The target was a LysR domain-containing putative transcriptional regulator from Enterobacteriaceae: MINSNRPIINLDLELLRTFVAVADRKTFSAAAETICRTQSAVSQQMQRLEQLVGKELFIRHGCNKLLTEYGFQLLRYARKILDFNDEACQTLIFNHCTSLGIAQKIVSCKSTKLSPW

The starting binder was an antibody Fv: VH: EVKLQQSGAELVKPGASVKLSCTASGFDLYYNVVHWVKQRPGQGLEWIGRIRTYTRSTKYDPKFQGKATITVDMYSNIAYLRLTSLTSEDTAVYYCGRNDLFGEGFLWGAGTTVTVSS VL: DIELTQSPSSVPVTLGESVSISCRSSTSLLLLSGISFLYWFLQRPGQSPQLLIYYVSNRYSGVSDRFSGSGSGTDFTLRISRVEAGDFGVYYCLQLSYPPSTFGSGTKLEIK

Co-folded model of the target and the binder:
Amino acid sequence: MINSNRPIINLDLELLRTFVAVADRKTFSAAAETICRTQSAVSQQMQRLEQLVGKELFIRHGCNKLLTEYGFQLLRYARKILDFNDEACQTLIFNHCTSLGIAQKIVSCKSTKLSPW
Amino acid sequence: EVKLQQSGAELVKPGASVKLSCTASGFDLYYNVVHWVKQRPGQGLEWIGRIRTYTRSTKYDPKFQGKATITVDMYSNIAYLRLTSLTSEDTAVYYCGRNDLFGEGFLWGAGTTVTVSS
Amino acid sequence: DIELTQSPSSVPVTLGESVSISCRSSTSLLLLSGISFLYWFLQRPGQSPQLLIYYVSNRYSGVSDRFSGSGSGTDFTLRISRVEAGDFGVYYCLQLSYPPSTFGSGTKLEIK
């Protein structure tokens, strides 16, 4: 046990990115395509996130994943955290922040045989 | 083919509202910034605002605060511009533009003409 | 809010000549990352704008090497060498360094 009464909890930005993608895409498989991961990896990340926060974030509704009330609240904060992270990286760090690295993977994964532009 | 498909021309009455759409085709709008730009007949480009699609974070030029609202539907891959309380000053071509995540590209839609007539 | 002042507002040019277009920012656009988000666009008559230059001096893919961007801080220049018929239209600078983002007033390049 930690000998502190209140341990500091750090939310993992990659878990939050996956979470936002799931919230926006309604299924784990669609989110996986969006972020260039396997459905199994997305499922494992969401299980880890729920364990970290101690609450269920999703409920099943047919084929879709719907947010719980706690899920909606976390989503609001997750978007703000990602927005500040990406703004800071754009302002302070030339093309080397974690969010830019994820975006580079996503762009490469989504390439078509046509001109990207 | 990678492009932004904008909705068709609008003829609207003063005081009405209009909602313009900008659909990404051939790429995912996720991890992008979508800008909206106004151009009145014979005039230059005016930046209205932008949305960071995956965070929903918006910024607007102060002169469009209360006039313009930018939203996205990430399920449908569409960005929207809503204009309210239309006047003749709102008669313009409205462009959407996608700035890639790194800021190394800027893709323009063909524009949507909005005509506000009494 | 950052103002971008373009000069001249119009410039008549003979085919084959070179021309420079100025964009001056009321505030430095240089971020601590070392990037200035300063862009140049060309809008030909009846068309959407198209990207020429990003980050002050980087030519976008497929843009002729006759176009070059330069400058720093508050003063930026687009140079067009050996002007061709397809270069006529209105040129705009845009800054994305600080919201609200702002366009310059435009510079019309026209046949002399």

Numbering is sequential along each chain, and residues not marked VH or VL belong to the target. The site was mostly helical. VH CDR-H1 lay near Asp24, Arg25 and Thr34, CDR-H2 along Arg79 to Gln90, and CDR-H3 against Leu100 to Ile106, while VL CDR-L1 covered Gln90 to Phe94. All structures and outcomes here were computed, and none was confirmed by experiment.

## VH D28N

VH Asp28 formed salt bridges with Arg25 and Lys110. Swapping it for asparagine was predicted to be harmless. The amide only grazed Arg25 and Thr34, so the charge pairing seemed dispensable, but the starting design was kept.

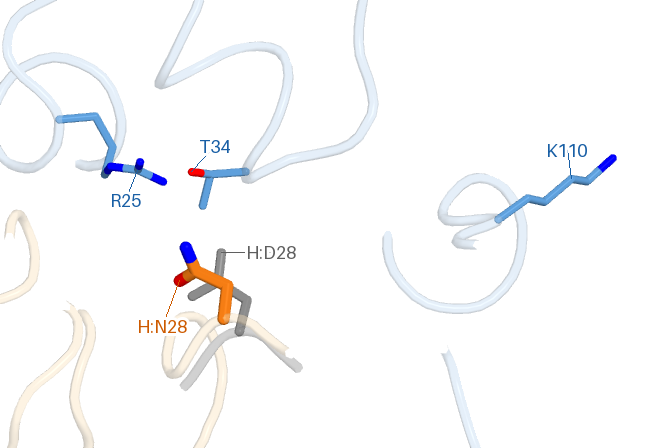
VH D28N beside Arg25, Thr34 and Lys110, with the old side chain gray, the new one orange and target residues blue. Only one of the repeated predictions is pictured each time, with dashes for its possible hydrogen bonds; some don't hold up in repeat predictions, and the text doesn't count them.

## VH R52I

VH Arg52 paired with Asp83 and hydrogen-bonded to Gln90. With isoleucine there, the mutant ranked about level with the start and was not kept. The pose shifted, VH Ile52 hardly reached Asp83, and VL Ser33 gained a hydrogen bond to the Gln90 backbone, perhaps in compensation.

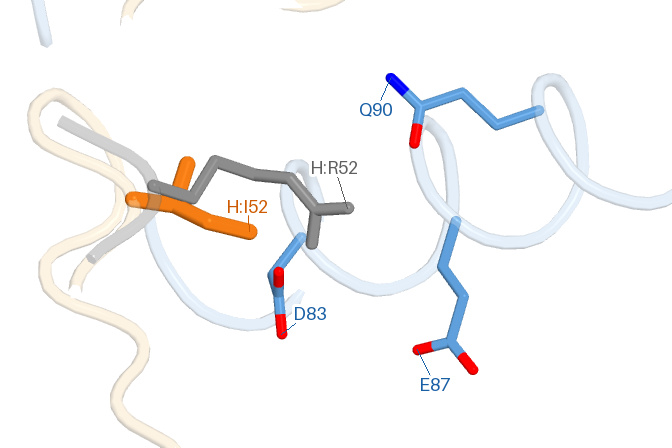
VH R52I with Asp83, Glu87 and Gln90.

## VH T55S + VL Y60F

VH Thr55 rested on Leu82 and Asp83 and hydrogen-bonded to the latter, while VL Tyr60 had no consistent contact. Predicted affinity held steady, and neither mutation was retained. Serine lost Leu82 but kept the bond to Asp83, suggesting that the hydroxyl mattered more than the methyl. VL Phe60 stayed off the target.

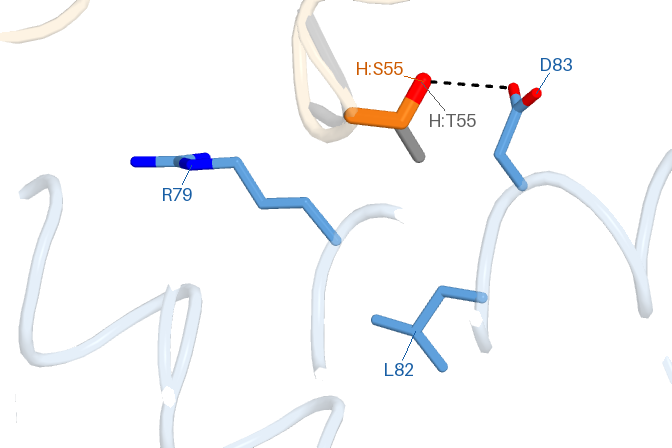
VH T55S with Arg79, Leu82 and Asp83.

## VH Y31F + VL L31G

VH Tyr31 lay against Ile102 and Ile106, and VL Leu31 brushed Gln90 and Thr91. The mutant ranked lower than the start. It could not be placed reliably, so contacts offered no explanation. Either the missing hydroxyl or a glycine-loosened CDR-L1 could have been responsible.

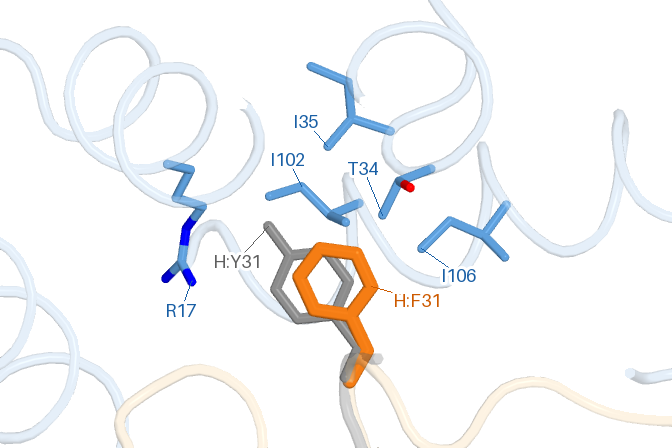
VH Y31F with Arg17, Thr34, Ile35, Ile102 and Ile106.

## VL S33Y

VL Ser33 made a main-chain hydrogen bond with Thr91 and touched Leu92 and Ile93. Tyrosine weakened the modelled interaction. The ring contacted Leu92, Ile93 and Phe94, but the Thr91 bond was gone, probably because the bulk kept the loop from sitting close.

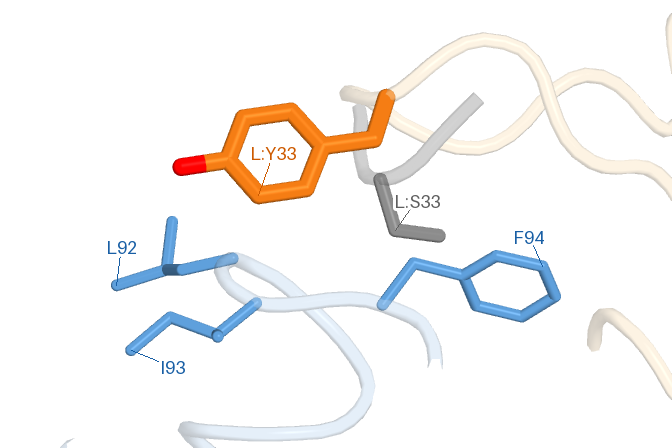
VL S33Y with Leu92, Ile93 and Phe94, the old binder laid onto the new pose.

## VH Y54I

VH Tyr54 hydrogen-bonded to Arg79 through its backbone, and both bonded to and leaned on Asp86. Predicted affinity fell sharply with isoleucine, and no dependable pose emerged. A short, branched hydrocarbon presumably could not replace a ring that presents a hydroxyl to a carboxylate.

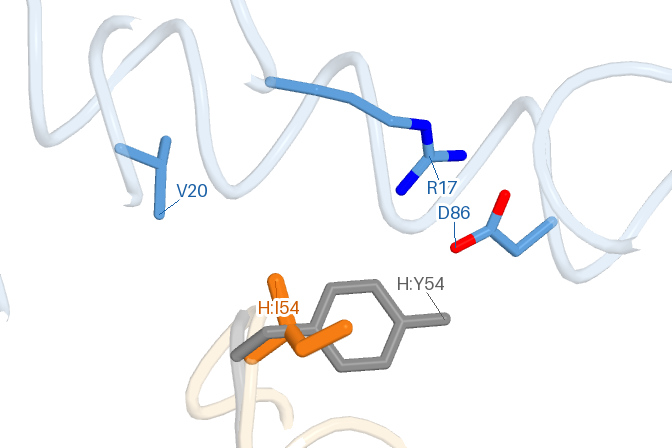
VH Y54I with Arg17, Val20 and Asp86.

## VH Y30F

VH Tyr30 sat against Asp24 and Thr34. Removing its hydroxyl was predicted to be helpful, and this mutant became the best design so far. Phenylalanine added contacts with Val20, Ala21 and Ile35, and VH Asp28 gained a hydrogen bond to Thr34. The plain ring likely settled more easily into this largely nonpolar patch.

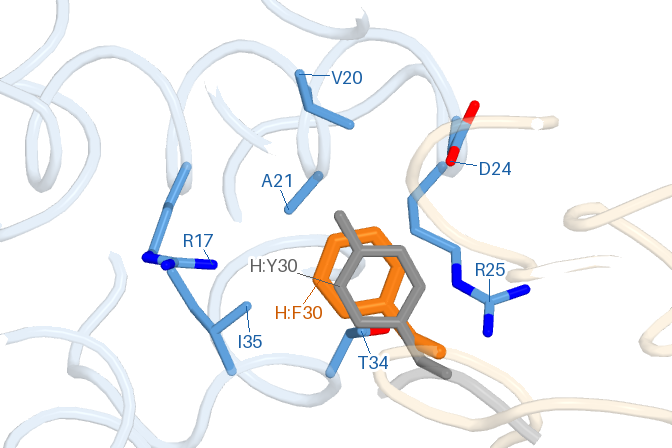
VH Y30F with Arg17, Val20, Ala21, Asp24, Arg25, Thr34 and Ile35.

## VH T55W + D100W

VH Thr55 contacted Leu82 and Asp83, whereas VH Asp100 made no lasting contact. The double tryptophan mutant ranked far below the Y30F design and had no trustworthy pose. Crowding and a lost hydroxyl at VH 55 were plausible causes, though neither mutation was tested alone.

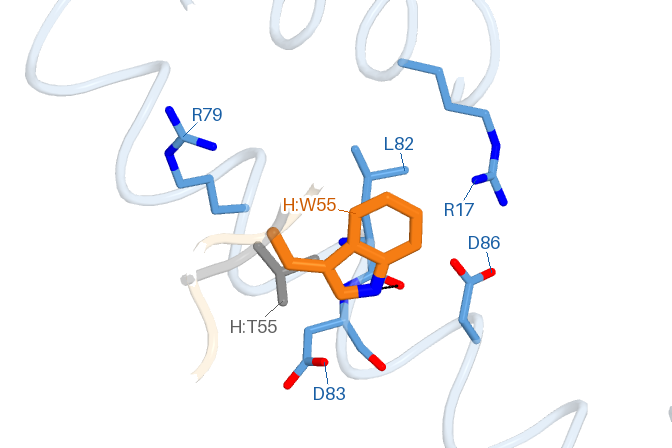
VH T55W with Arg17, Arg79, Leu82, Asp83 and Asp86.

## VH Y54K + VL I35T

VH Tyr54 engaged Arg79 and Asp86, and VL Ile35 touched Phe94. Together the mutations were predicted to be very harmful, and the pose was uncertain. Lysine might in principle pair with Asp86, but it lacks the flat ring, and threonine offers Phe94 less nonpolar surface. Either could have contributed.

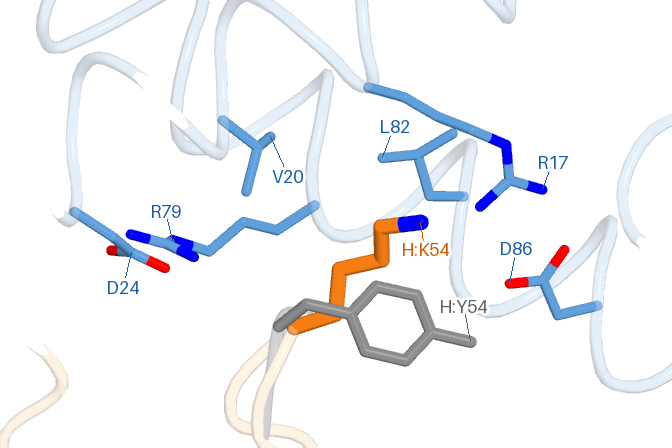
VH Y54K with Arg17, Val20, Asp24, Arg79, Leu82 and Asp86, the mutant laid onto the earlier design's pose.

## VH Y54H + S57H

VH Tyr54 bonded to Arg79 and Asp86, and VH Ser57 to Asp83. With histidine at both positions, the modelled interaction got much weaker. Those hydrogen bonds all survived, although VH His54 no longer packed against Asp86 and VH Phe102 left Leu100. Such modest changes did not explain the size of the drop.

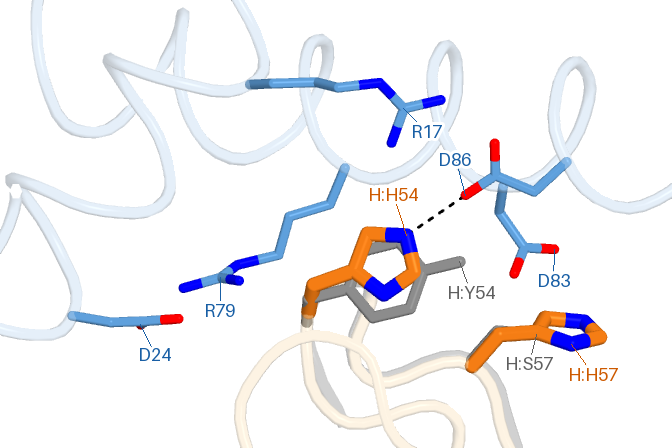
VH Y54H + S57H with Arg17, Asp24, Arg79, Asp83 and Asp86.

## VH D100F + E104Y

Neither VH Asp100 nor VH Glu104, both in CDR-H3, touched the target consistently. Predicted affinity rose over the Y30F design, and both mutations were carried forward. VH Phe100 covered Ala103, Ile106 and Val107, and VH Tyr104 met Leu100 and Ala103. VH Phe102 moved from Leu100 and Ala103 to Gln90 and Phe94, while VH Arg52 gained a salt bridge with Glu87. Aromatics probably suited this hydrophobic helix face better than acids, though their separate shares were unknown.

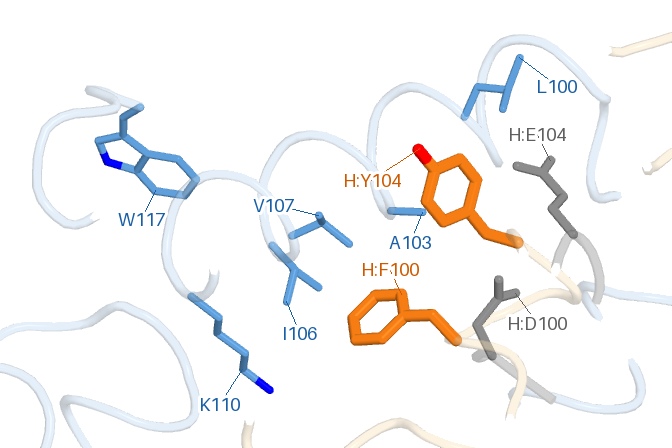
VH D100F + E104Y with Leu100, Ala103, Ile106, Val107, Lys110 and Trp117.

## VH F30Y + T55S

VH Phe30 contacted Val20, Ala21, Thr34 and Ile35, and VH Thr55 still met Leu82 and Asp83. This mutant ranked lower than the best design so far. Tyrosine kept the packing and even bonded to the Arg17 and Ala21 backbones, while serine again lost Leu82. Earlier results made tyrosine the likelier cause, perhaps because the new bonds did not repay stripping water from its hydroxyl.

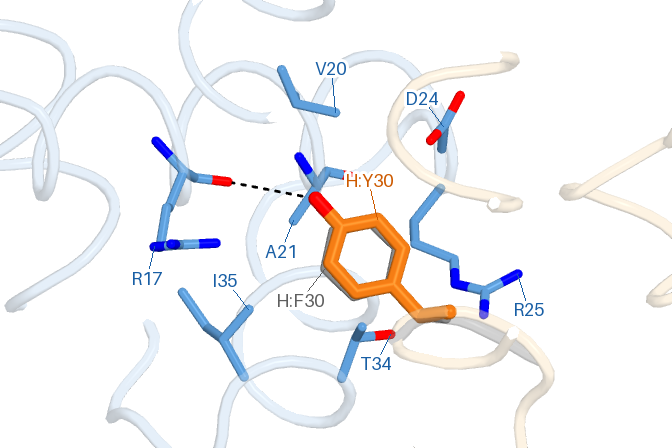
VH F30Y with Arg17, Val20, Ala21, Asp24, Arg25, Thr34 and Ile35.

## VH Y54F + VL S33R

VH Tyr54 bonded to Arg79 and Asp86, and VL Ser33 now bonded to the backbones of Gln90, Thr91 and Phe94. Predicted affinity fell steeply. VH Phe54 kept the Arg79 bond and touched Val20 and Leu82, but lost Asp86. VL Arg33 traded the serine's network for contact with Ile93 alone. Both losses may have mattered.

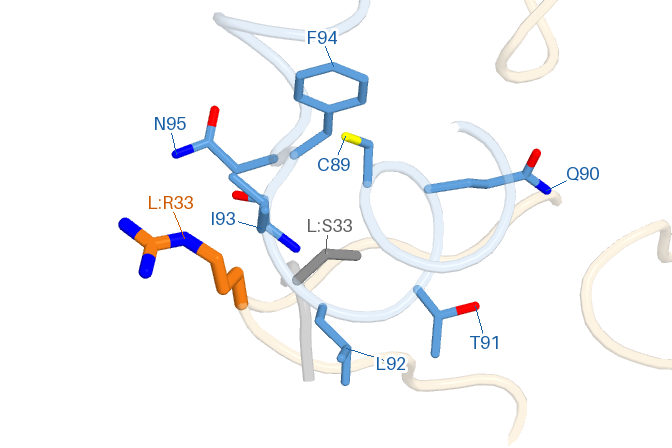
VL S33R with the stretch from Cys89 to Asn95.

## VH D28N + VL N58Y

VH Asp28 paired with Arg25 and bonded to Thr34, while VL Asn58 only skimmed Leu100. The modelled interaction got stronger, and both mutations were kept. VH Asn28 simply rested on Arg25, and VL Tyr58 lay against His96 and Leu100. Since D28N had been neutral earlier, the new ring was the likelier source, although it was never tested alone.

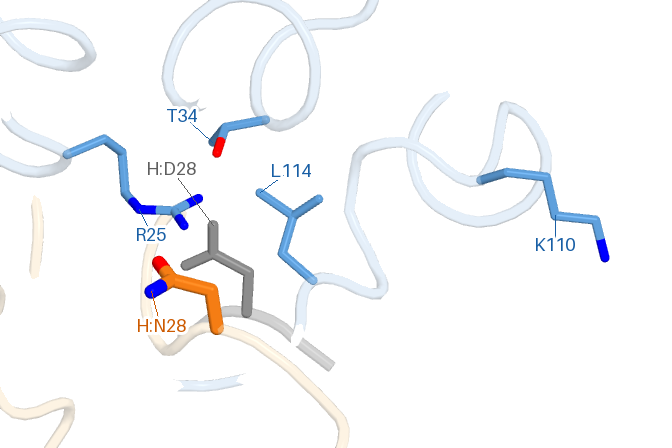
VH D28N with Arg25, Thr34, Lys110 and Leu114.

## What the predictions favor

The best design overall carried VH D28N + Y30F + D100F + E104Y and VL N58Y. It ranked far higher than the start and had a confidently predicted interface.

Its sequence was: VH: EVKLQQSGAELVKPGASVKLSCTASGFNLFYNVVHWVKQRPGQGLEWIGRIRTYTRSTKYDPKFQGKATITVDMYSNIAYLRLTSLTSEDTAVYYCGRNFLFGYGFLWGAGTTVTVSS VL: DIELTQSPSSVPVTLGESVSISCRSSTSLLLLSGISFLYWFLQRPGQSPQLLIYYVSYRYSGVSDRFSGSGSGTDFTLRISRVEAGDFGVYYCLQLSYPPSTFGSGTKLEIK

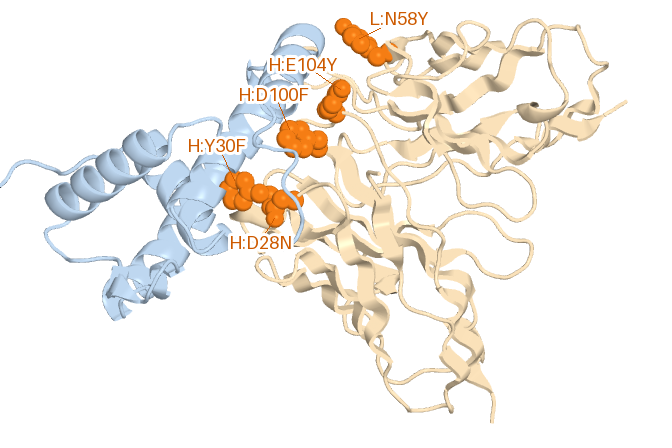
The final complex, with the target pale blue, the binder pale orange and side chains that differ from the start as orange spheres.

The predictions favored aromatic rings on the target's nonpolar patches: phenylalanine at VH 30 against Val20 and Ala21, and the combination of VH Phe100, VH Tyr104 and VL Tyr58 along His96 to Val107. The polar center appeared to want tyrosine at VH 54 for Asp86, and small hydroxyl side chains at VH 55 and 57 for Asp83. Serine at VL 33 suited the close approach to the backbone around Thr91.

The salt bridges from VH 28 and 52 looked optional. The changes to avoid were replacing VH Tyr54, enlarging VL Ser33, restoring the hydroxyl at VH 30 and, less certainly, adding bulk at VH 55 or 57.